Changing a minibinder against the nuclease RuvC

Target, the crossover junction endodeoxyribonuclease RuvC: MRVLGIDPGLQRTGYGCVTASDSDPFAPPALVEAGHFRFDADSPVAHRLVELERDLDALLARLRPACVCIESLFSHGVHPRTAITMGHARGVILLAVARSGVEIVEVPPARVKKALTGNGRATKAQVQAAVGALLGLSVPPEPVDVSDALAIAVSGSRRLEGTPRLEGTPRH

Starting binder, a 73-residue minibinder: GLELSPDVQFDPARDYAAIAAINYYNDLREREGPGADEELDRLSDRYLASTDVEEKFRILDAFVEAVKRRVAR

A model of the two together, with the target as the first chain:
Amino acid sequence: MRVLGIDPGLQRTGYGCVTASDSDPFAPPALVEAGHFRFDADSPVAHRLVELERDLDALLARLRPACVCIESLFSHGVHPRTAITMGHARGVILLAVARSGVEIVEVPPARVKKALTGNGRATKAQVQAAVGALLGLSVPPEPVDVSDALAIAVSGSRRLEGTPRLEGTPRH
Amino acid sequence: GLELSPDVQFDPARDYAAIAAINYYNDLREREGPGADEELDRLSDRYLASTDVEEKFRILDAFVEAVKRRVAR
Repeated sequence: MRVLGIDPGLQRTGYGCVTASDSDPFAPPALVEAGHFRFDADSPVAHRLVELERDLDALLARLRPACVCIESLFSHGVHPRTAITMGHARGVILLAVARSGVEIVEVPPARVKKALTGNGRATKAQVQAAVGALLGLSVPPEPVDVSDALAIAVSGSRRLEGTPRLEGTPRH
Repeated sequence: GLELSPDVQFDPARDYAAIAAINYYNDLREREGPGADEELDRLSDRYLASTDVEEKFRILDAFVEAVKRRVAR
């Protein structure tokens, strides 16, 4: 099962794709592909959102993931403008993934940290190091947006932790 | 909650299953309180009480297997 994690942003959007066992949630995942999209900070937000949608559509067509994982949107510890910018990128990502018919899995940030380190209060550096060690990387993924996206993908690939909250959430 | 011992060098490939099992148990304990699974509670208590690294690994292996059995049901 291919699992794609995305770390949204309008300067950089990180992505990380892993394979996870369909039958053994205790087997470690393997790296498929990781990278980032870079946008010109001087370009208008609307133009960067068009670029993000295009790049994401191409990525989804190439990788054909079983699901896309994204962090739940909570702004604790971030500047309000950063939260708004992430919200714009996040909205485009959710729309593009939903239109492609791929399942969306939202993962709380503390659950991402727990999945990689066993510690919901781990630092970003600790998570980055754990991602590299888990996936057999000789150097930490760069930029940090890539390692964040891989951590999200690993977290979303853990079926034991990923009991869907959406099953109990009526819509409308 | 239950954590891997800091006294042993972490091996991500080996310890990935242990983290998964520990996270499952901690979530179960947080959601349903103590007593939701008495076998897991006993293994967790034995792990925390042990001061022998080899014994801790044996208990952790038994704990992972107990979580696997519970999930398979």

The binder's first helix lies across a site formed by the target's Phe26 to Pro29 loop, its helical residues Lys114, Thr117, Ala133 and Leu134, and its nearby Arg158. The binder's third helix reaches the target's Phe26 and Leu160. All structures and binding effects here come from computation, not measurement.

Each step changes the current lead, initially the starting binder, and is compared with it.

Q: Step 1 is p.Ala13Ser + p.Ala21Val. These first-helix alanines graze the target's Pro28 and Phe26, respectively. Is the pair predicted to reduce binding?

A: Yes, it reduces predicted binding and is dropped. The variant cannot be placed reliably on the target. Serine and valine both favor helices less than alanine does, which may matter, but neither can be blamed alone.

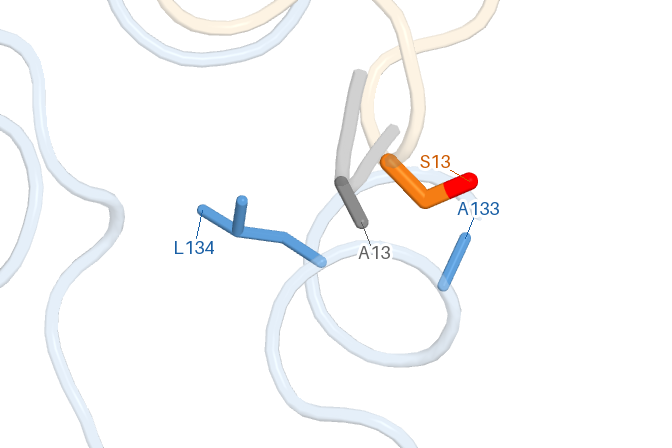
The p.Ala13Ser change near the target's Ala133 and Leu134, with the old side chain gray, the new one orange and target residues blue. In every panel, a dashed line is a polar contact in that particular model; the description keeps to bonds found in a majority of the models.

Q: Step 2 is p.Asp15Arg + p.Glu38Ala, in the first and second helices. Neither old residue touches the target consistently. Does this cost us any predicted binding?

A: No, it gains predicted binding and becomes the current lead. Arg15 hydrogen-bonds to the backbone of the target's Thr117, while Ala38 makes no lasting contact. The new bond or the removal of negative charge could help, but the two changes cannot be separated.

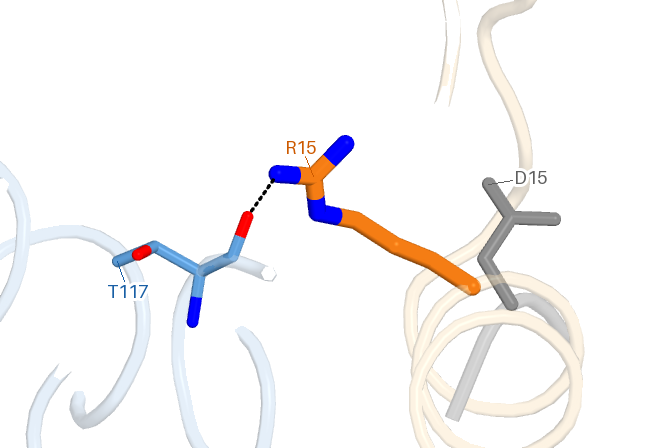
The p.Asp15Arg change beside the target's Thr117.

Q: Step 3 is p.Asn23Leu. Asn23, in the first helix, hydrogen-bonds to the backbone of the target's Lys114. Is the variant predicted to strengthen or weaken binding?

A: It is predicted to strengthen it, and is carried forward. Leu23 rests against the target's Lys114, Ala115 and Arg158. That arginine also gains a backbone hydrogen bond from the binder's Tyr16 and contact with its Ile19. Lysine and arginine have long nonpolar stems, and covering them is probably worth more than the old bond.

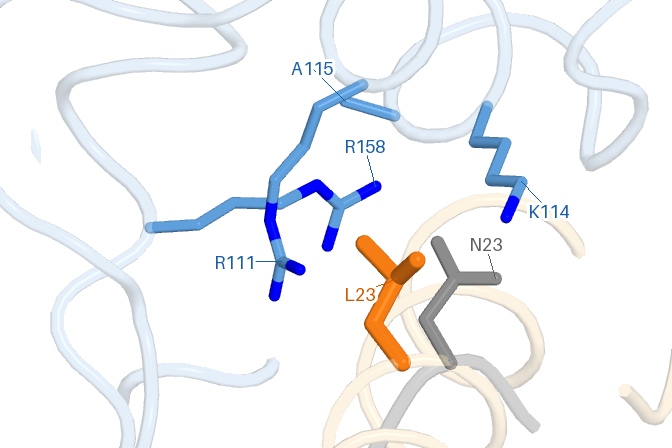
The p.Asn23Leu change with the target's Arg111, Lys114, Ala115 and Arg158.

Q: Step 4 is p.Ile19Lys. Ile19, midway along the first helix, nestles among the target's Ala115, Thr117, Gly118 and Arg158. Does this reduce modelled binding?

A: Yes, sharply, and Ile19 stays. No dependable bound arrangement emerges. Lysine probably forces a charge into a spot suited to hydrocarbon, close to the target's positive Arg158.

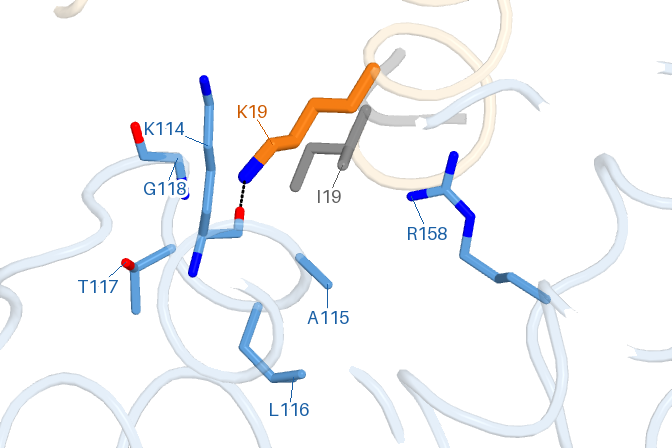
The p.Ile19Lys change amid the target's Lys114 to Gly118 and Arg158.

Q: Step 5 is p.Ala20Leu. Ala20, in the first helix, touches the target's Phe26. Is there a predicted cost in binding?

A: Yes, predicted binding is lost, so the change is discarded. Leu20 touches the target's Phe26 and Leu160, but the binder's Tyr16 loses its backbone hydrogen bond to the target's Arg158, and Ile19 loses contact with that arginine. Purely nonpolar bulk here seems to disturb Arg158 without offering it a partner.

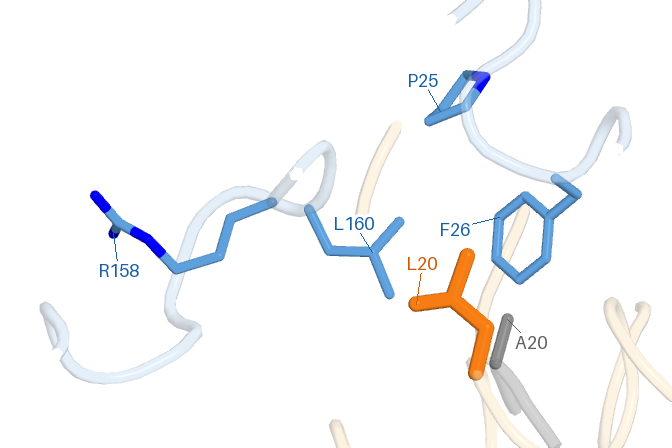
The p.Ala20Leu change near the target's Pro25, Phe26, Arg158 and Leu160.

Q: Step 6 is p.Tyr16Gln. Tyr16, in the first helix, contacts the target's Phe26 through Pro29, Leu134 and Arg158, also making a backbone hydrogen bond with the last. Should we expect stronger or weaker binding?

A: Predicted binding is much weaker, and Tyr16 stays. Gln16 touches the target's Leu134 and hydrogen-bonds to its Arg158, but lets go of the loop. The binder shifts: its Ala21 and Val71 find the target's Phe26 and Pro25, while its Pro12 and Ile19 lose contacts. Glutamine apparently cannot replace a broad ring against this proline-rich surface.

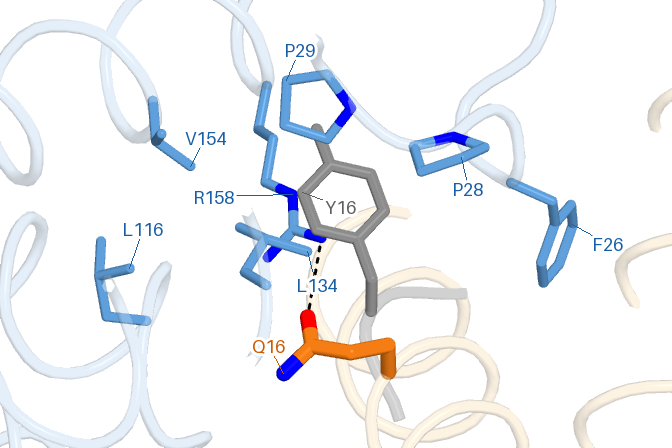
The p.Tyr16Gln change with the target's Phe26, Pro28, Pro29, Leu134 and Arg158.

Q: Step 7 is p.Ile19Leu, replacing the side chain that meets the target's Ala115, Thr117, Gly118 and Arg158 with its isomer. Does this reduce predicted binding?

A: Yes, predicted binding falls, and the current lead stands. Of those partners, Leu19 keeps only Thr117. Contacts with the target's Arg158 reshuffle, with the binder's Ala20 gaining it and Leu23 losing it. Isoleucine's shape evidently matters as well as its nonpolar character.

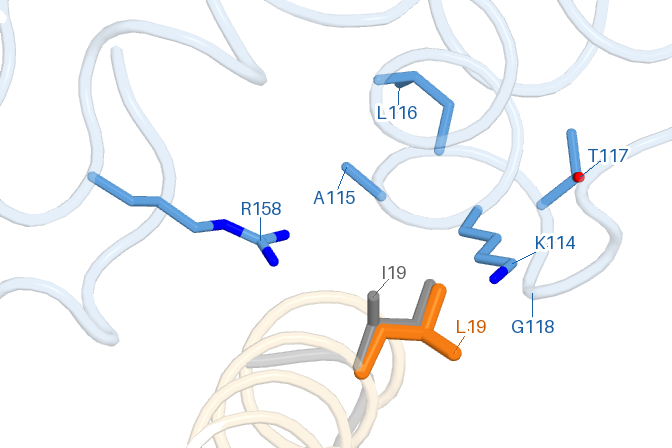
The p.Ile19Leu change beside the target's Ala115, Thr117, Gly118 and Arg158.

Q: Step 8 is p.Arg15Gln. The binder's Arg15 leans on the target's Thr117 and hydrogen-bonds to its backbone. Does this cost any computed binding?

A: No, predicted binding holds, though without a gain Arg15 is retained. Gln15 only brushes Thr117, so the arginine's bond seems dispensable. The gain in step 2 may instead have come from removing the binder's Asp15, Glu38 or both.

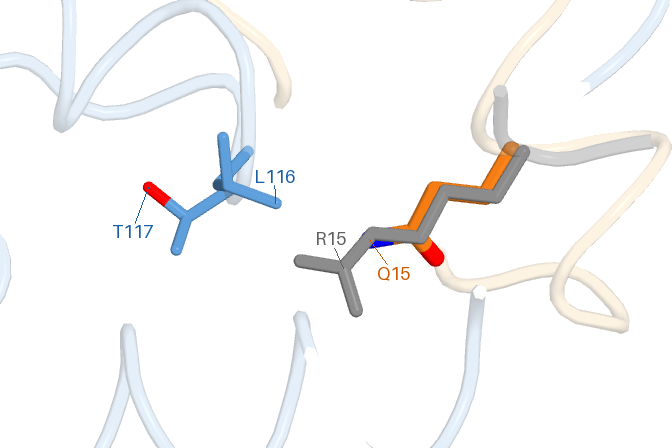
The p.Arg15Gln change next to the target's Leu116 and Thr117.

Q: Step 9 is p.Leu23Val. The binder's Leu23 covers the target's Lys114, Ala115 and Arg158. Is the variant predicted to strengthen or weaken binding?

A: It is predicted to weaken it, so Leu23 remains. Val23 only skims the target's Arg111, Lys114 and Arg158, and the links that the binder's Tyr16 and Ile19 gained in step 3 disappear. Valine is probably too short to do leucine's job.

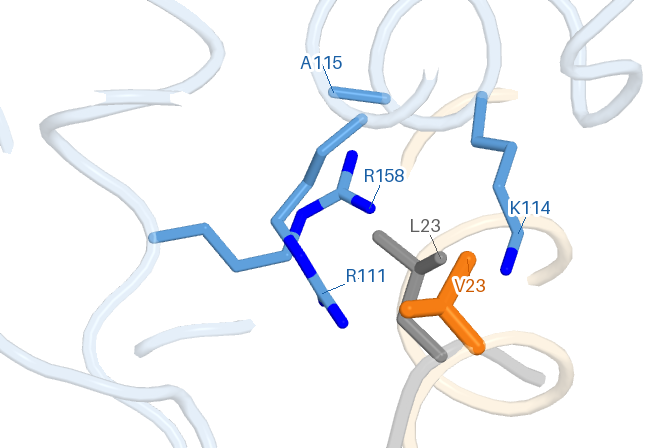
The p.Leu23Val change with the target's Arg111, Lys114, Ala115 and Arg158.

Q: Step 10 is p.Pro12Ile. Pro12, early in the first helix, sits against the target's Ala133. Does this reduce predicted binding?

A: Yes, it greatly reduces predicted binding and is set aside. The binder's position becomes uncertain. Proline is compact and restrains the backbone where a helix begins, so isoleucine may crowd the target or loosen this end.

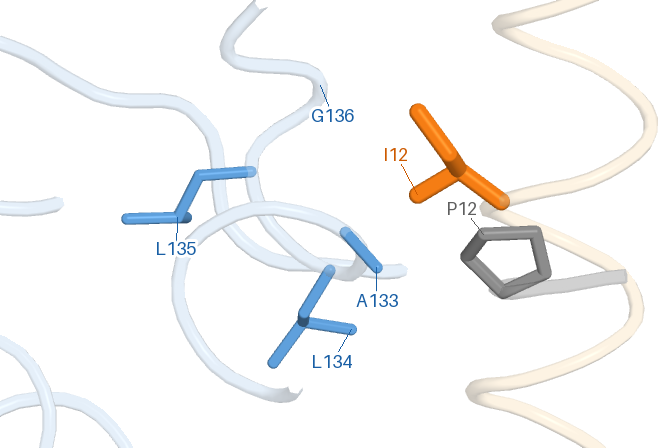
The p.Pro12Ile change near the target's Ala133 to Gly136.

Q: Step 11 is p.Tyr16Arg + p.Asp27Asn. Tyr16 spans the target's Phe26 loop, Leu134 and Arg158, while Asp27, farther along the first helix, forms a salt bridge with the target's Arg111. Do we pay in modelled binding?

A: Yes, heavily, and neither change is kept. No convincing complex is predicted. Step 6 makes the missing ring a likely cause, though the extra positive charge and neutralized aspartate may contribute.

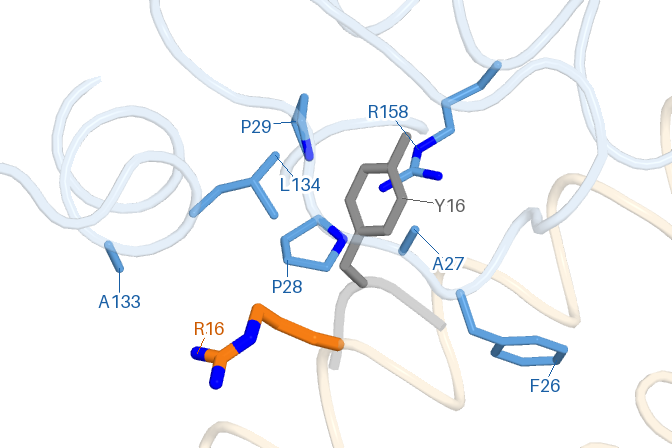
The p.Tyr16Arg change with the target's Phe26 to Pro29, Leu134 and Arg158.

Q: Step 12 is p.Pro12Leu, again at the binder's contact with the target's Ala133. Does predicted binding strengthen or weaken?

A: Predicted binding weakens severely, with no settled placement, and Pro12 stays. Leucine suits helices better than isoleucine yet also fares badly, suggesting that proline's compactness or rigidity is what counts.

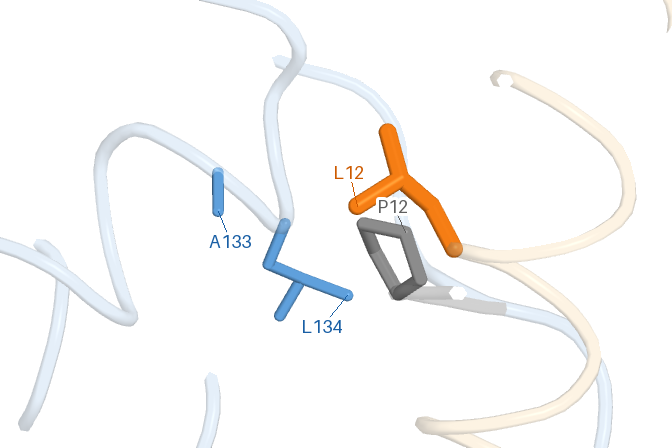
The p.Pro12Leu change beside the target's Ala133 and Leu134.

Q: Step 13 is p.Arg31Phe. Arg31, late in the first helix, makes glancing contact with the target's Gly162. Is this expected to reduce binding?

A: No, predicted binding holds, and the current lead is unchanged. Phe31 lies against the target's Arg165, but this peripheral contact seems to add little.

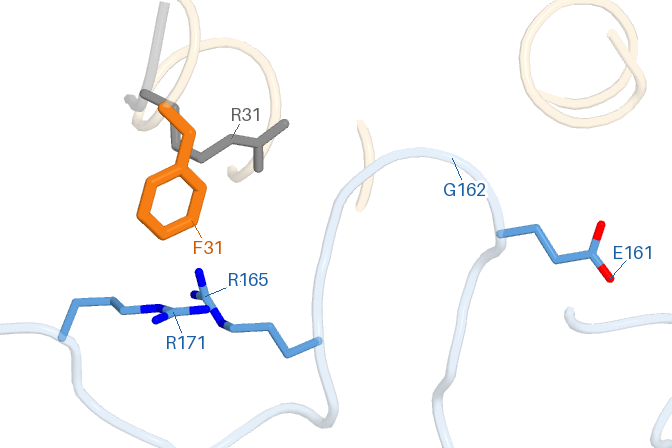
The p.Arg31Phe change near the target's Glu161, Gly162, Arg165 and Arg171.

Q: Step 14 is p.Arg15Asp + p.Ile19Val. The binder's Arg15 bonds to the backbone of the target's Thr117, and its Ile19 meets the target's Ala115, Thr117, Gly118 and Arg158. Does the pair cost predicted binding?

A: Yes, much predicted binding is lost, and both are dropped. The complex cannot be modelled reliably. Aspartate may be repelled by the target's backbone oxygens, and valine may leave a gap, but their shares are unknown.

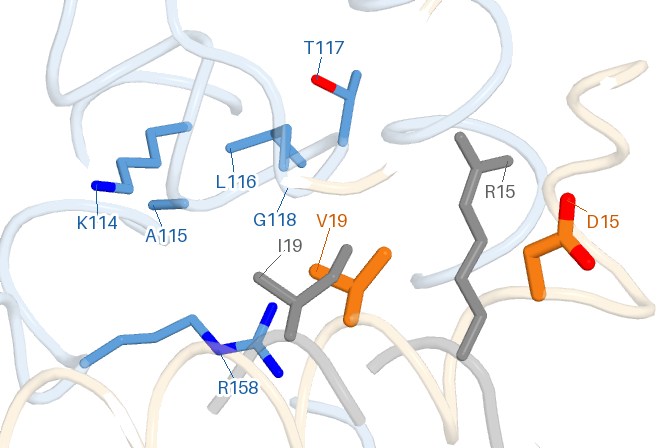
The p.Arg15Asp + p.Ile19Val changes with the target's Lys114 to Gly118 and Arg158.

Q: Step 15 is p.Ile19Asp, at the binder's contact with the target's Ala115, Thr117, Gly118 and Arg158. Is it predicted to strengthen or weaken binding?

A: It is predicted to weaken it greatly, and is not adopted. No trustworthy placement results, despite the opposite charge on Arg158. Since lysine also fares badly, burying either charge here is probably costly.

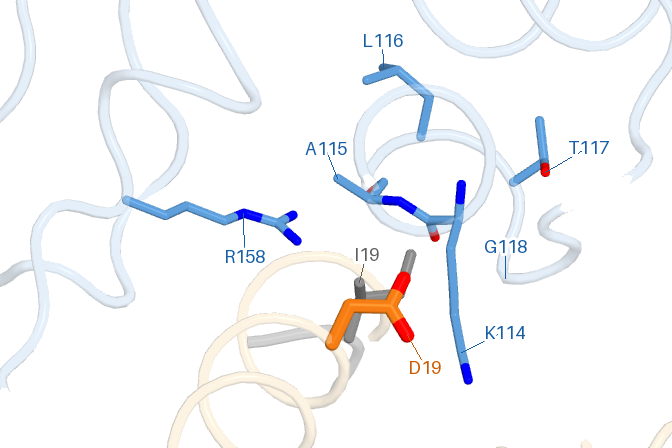
The p.Ile19Asp change amid the target's Ala115, Thr117, Gly118 and Arg158.

Q: Step 16 is p.Ala17Trp. Ala17, in the first helix, lies against the target's Phe26. Does this reduce computed binding?

A: Yes, drastically, so Ala17 stays. The binder finds no clear resting place. Tryptophan probably needs more room than this close approach to the loop allows.

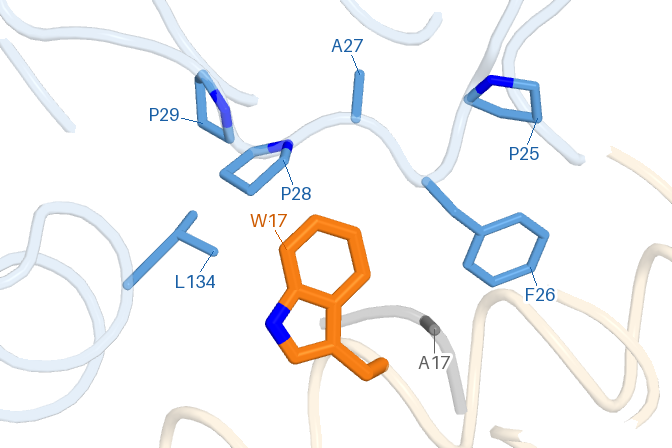
The p.Ala17Trp change near the target's Pro25 to Pro29 and Leu134.

Q: Step 17 is p.Ala20Glu, at the binder's other alanine resting on the target's Phe26. Does this cost us predicted binding?

A: No, it gains predicted binding and becomes the current lead. Glu20 touches the target's Pro25, Phe26 and Leu160, forms a salt bridge with Arg158 and hydrogen-bonds to Leu160's backbone. The binder's Leu23 loses the target's Ala115, and its Asp27 loses the bridge to Arg111. Unlike leucine, glutamate offers both a nonpolar stem and a partner for Arg158, which probably outweighs those losses.

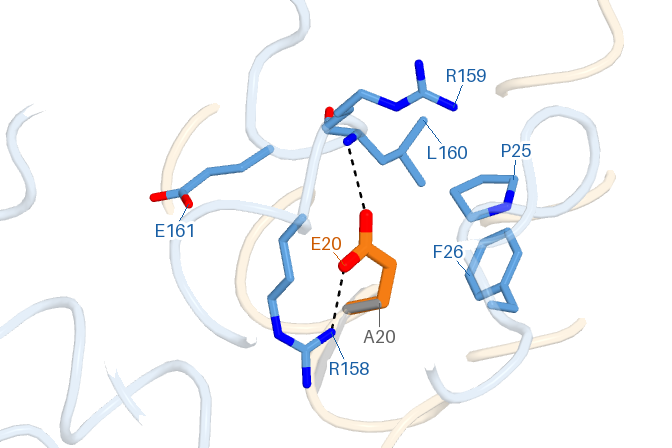
The p.Ala20Glu change with the target's Pro25, Phe26, Arg158 and Leu160.

The best design overall carries p.Asp15Arg + p.Ala20Glu + p.Asn23Leu + p.Glu38Ala. It is predicted to bind far better than the starting binder, with a confidently modelled interface.

Final binder: GLELSPDVQFDPARRYAAIEAILYYNDLREREGPGADAELDRLSDRYLASTDVEEKFRILDAFVEAVKRRVAR

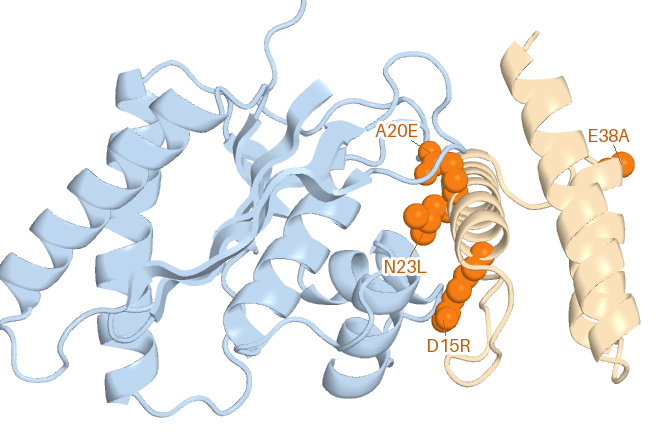
The final complex, with the target pale blue, the binder pale orange and side chains that differ from the start as orange spheres.

For this target, the predictions favor an interface carried by the binder's first helix. They favor tyrosine at 16 against the target's Phe26 loop and Leu134, and isoleucine at 19 against its Ala115, Thr117 and Gly118. Glutamate at 20 and leucine at 23 join them around the target's Arg158, supplying opposite charge and nonpolar cover. Binder position 12 prefers proline and 17 a small side chain, while 15 accepts arginine or glutamine and 31 arginine or phenylalanine.

The predictions argue against large aliphatic residues at 12, losing the ring at 16, tryptophan at 17, charge or altered branching at 19, leucine at 20, and shorter side chains at 23.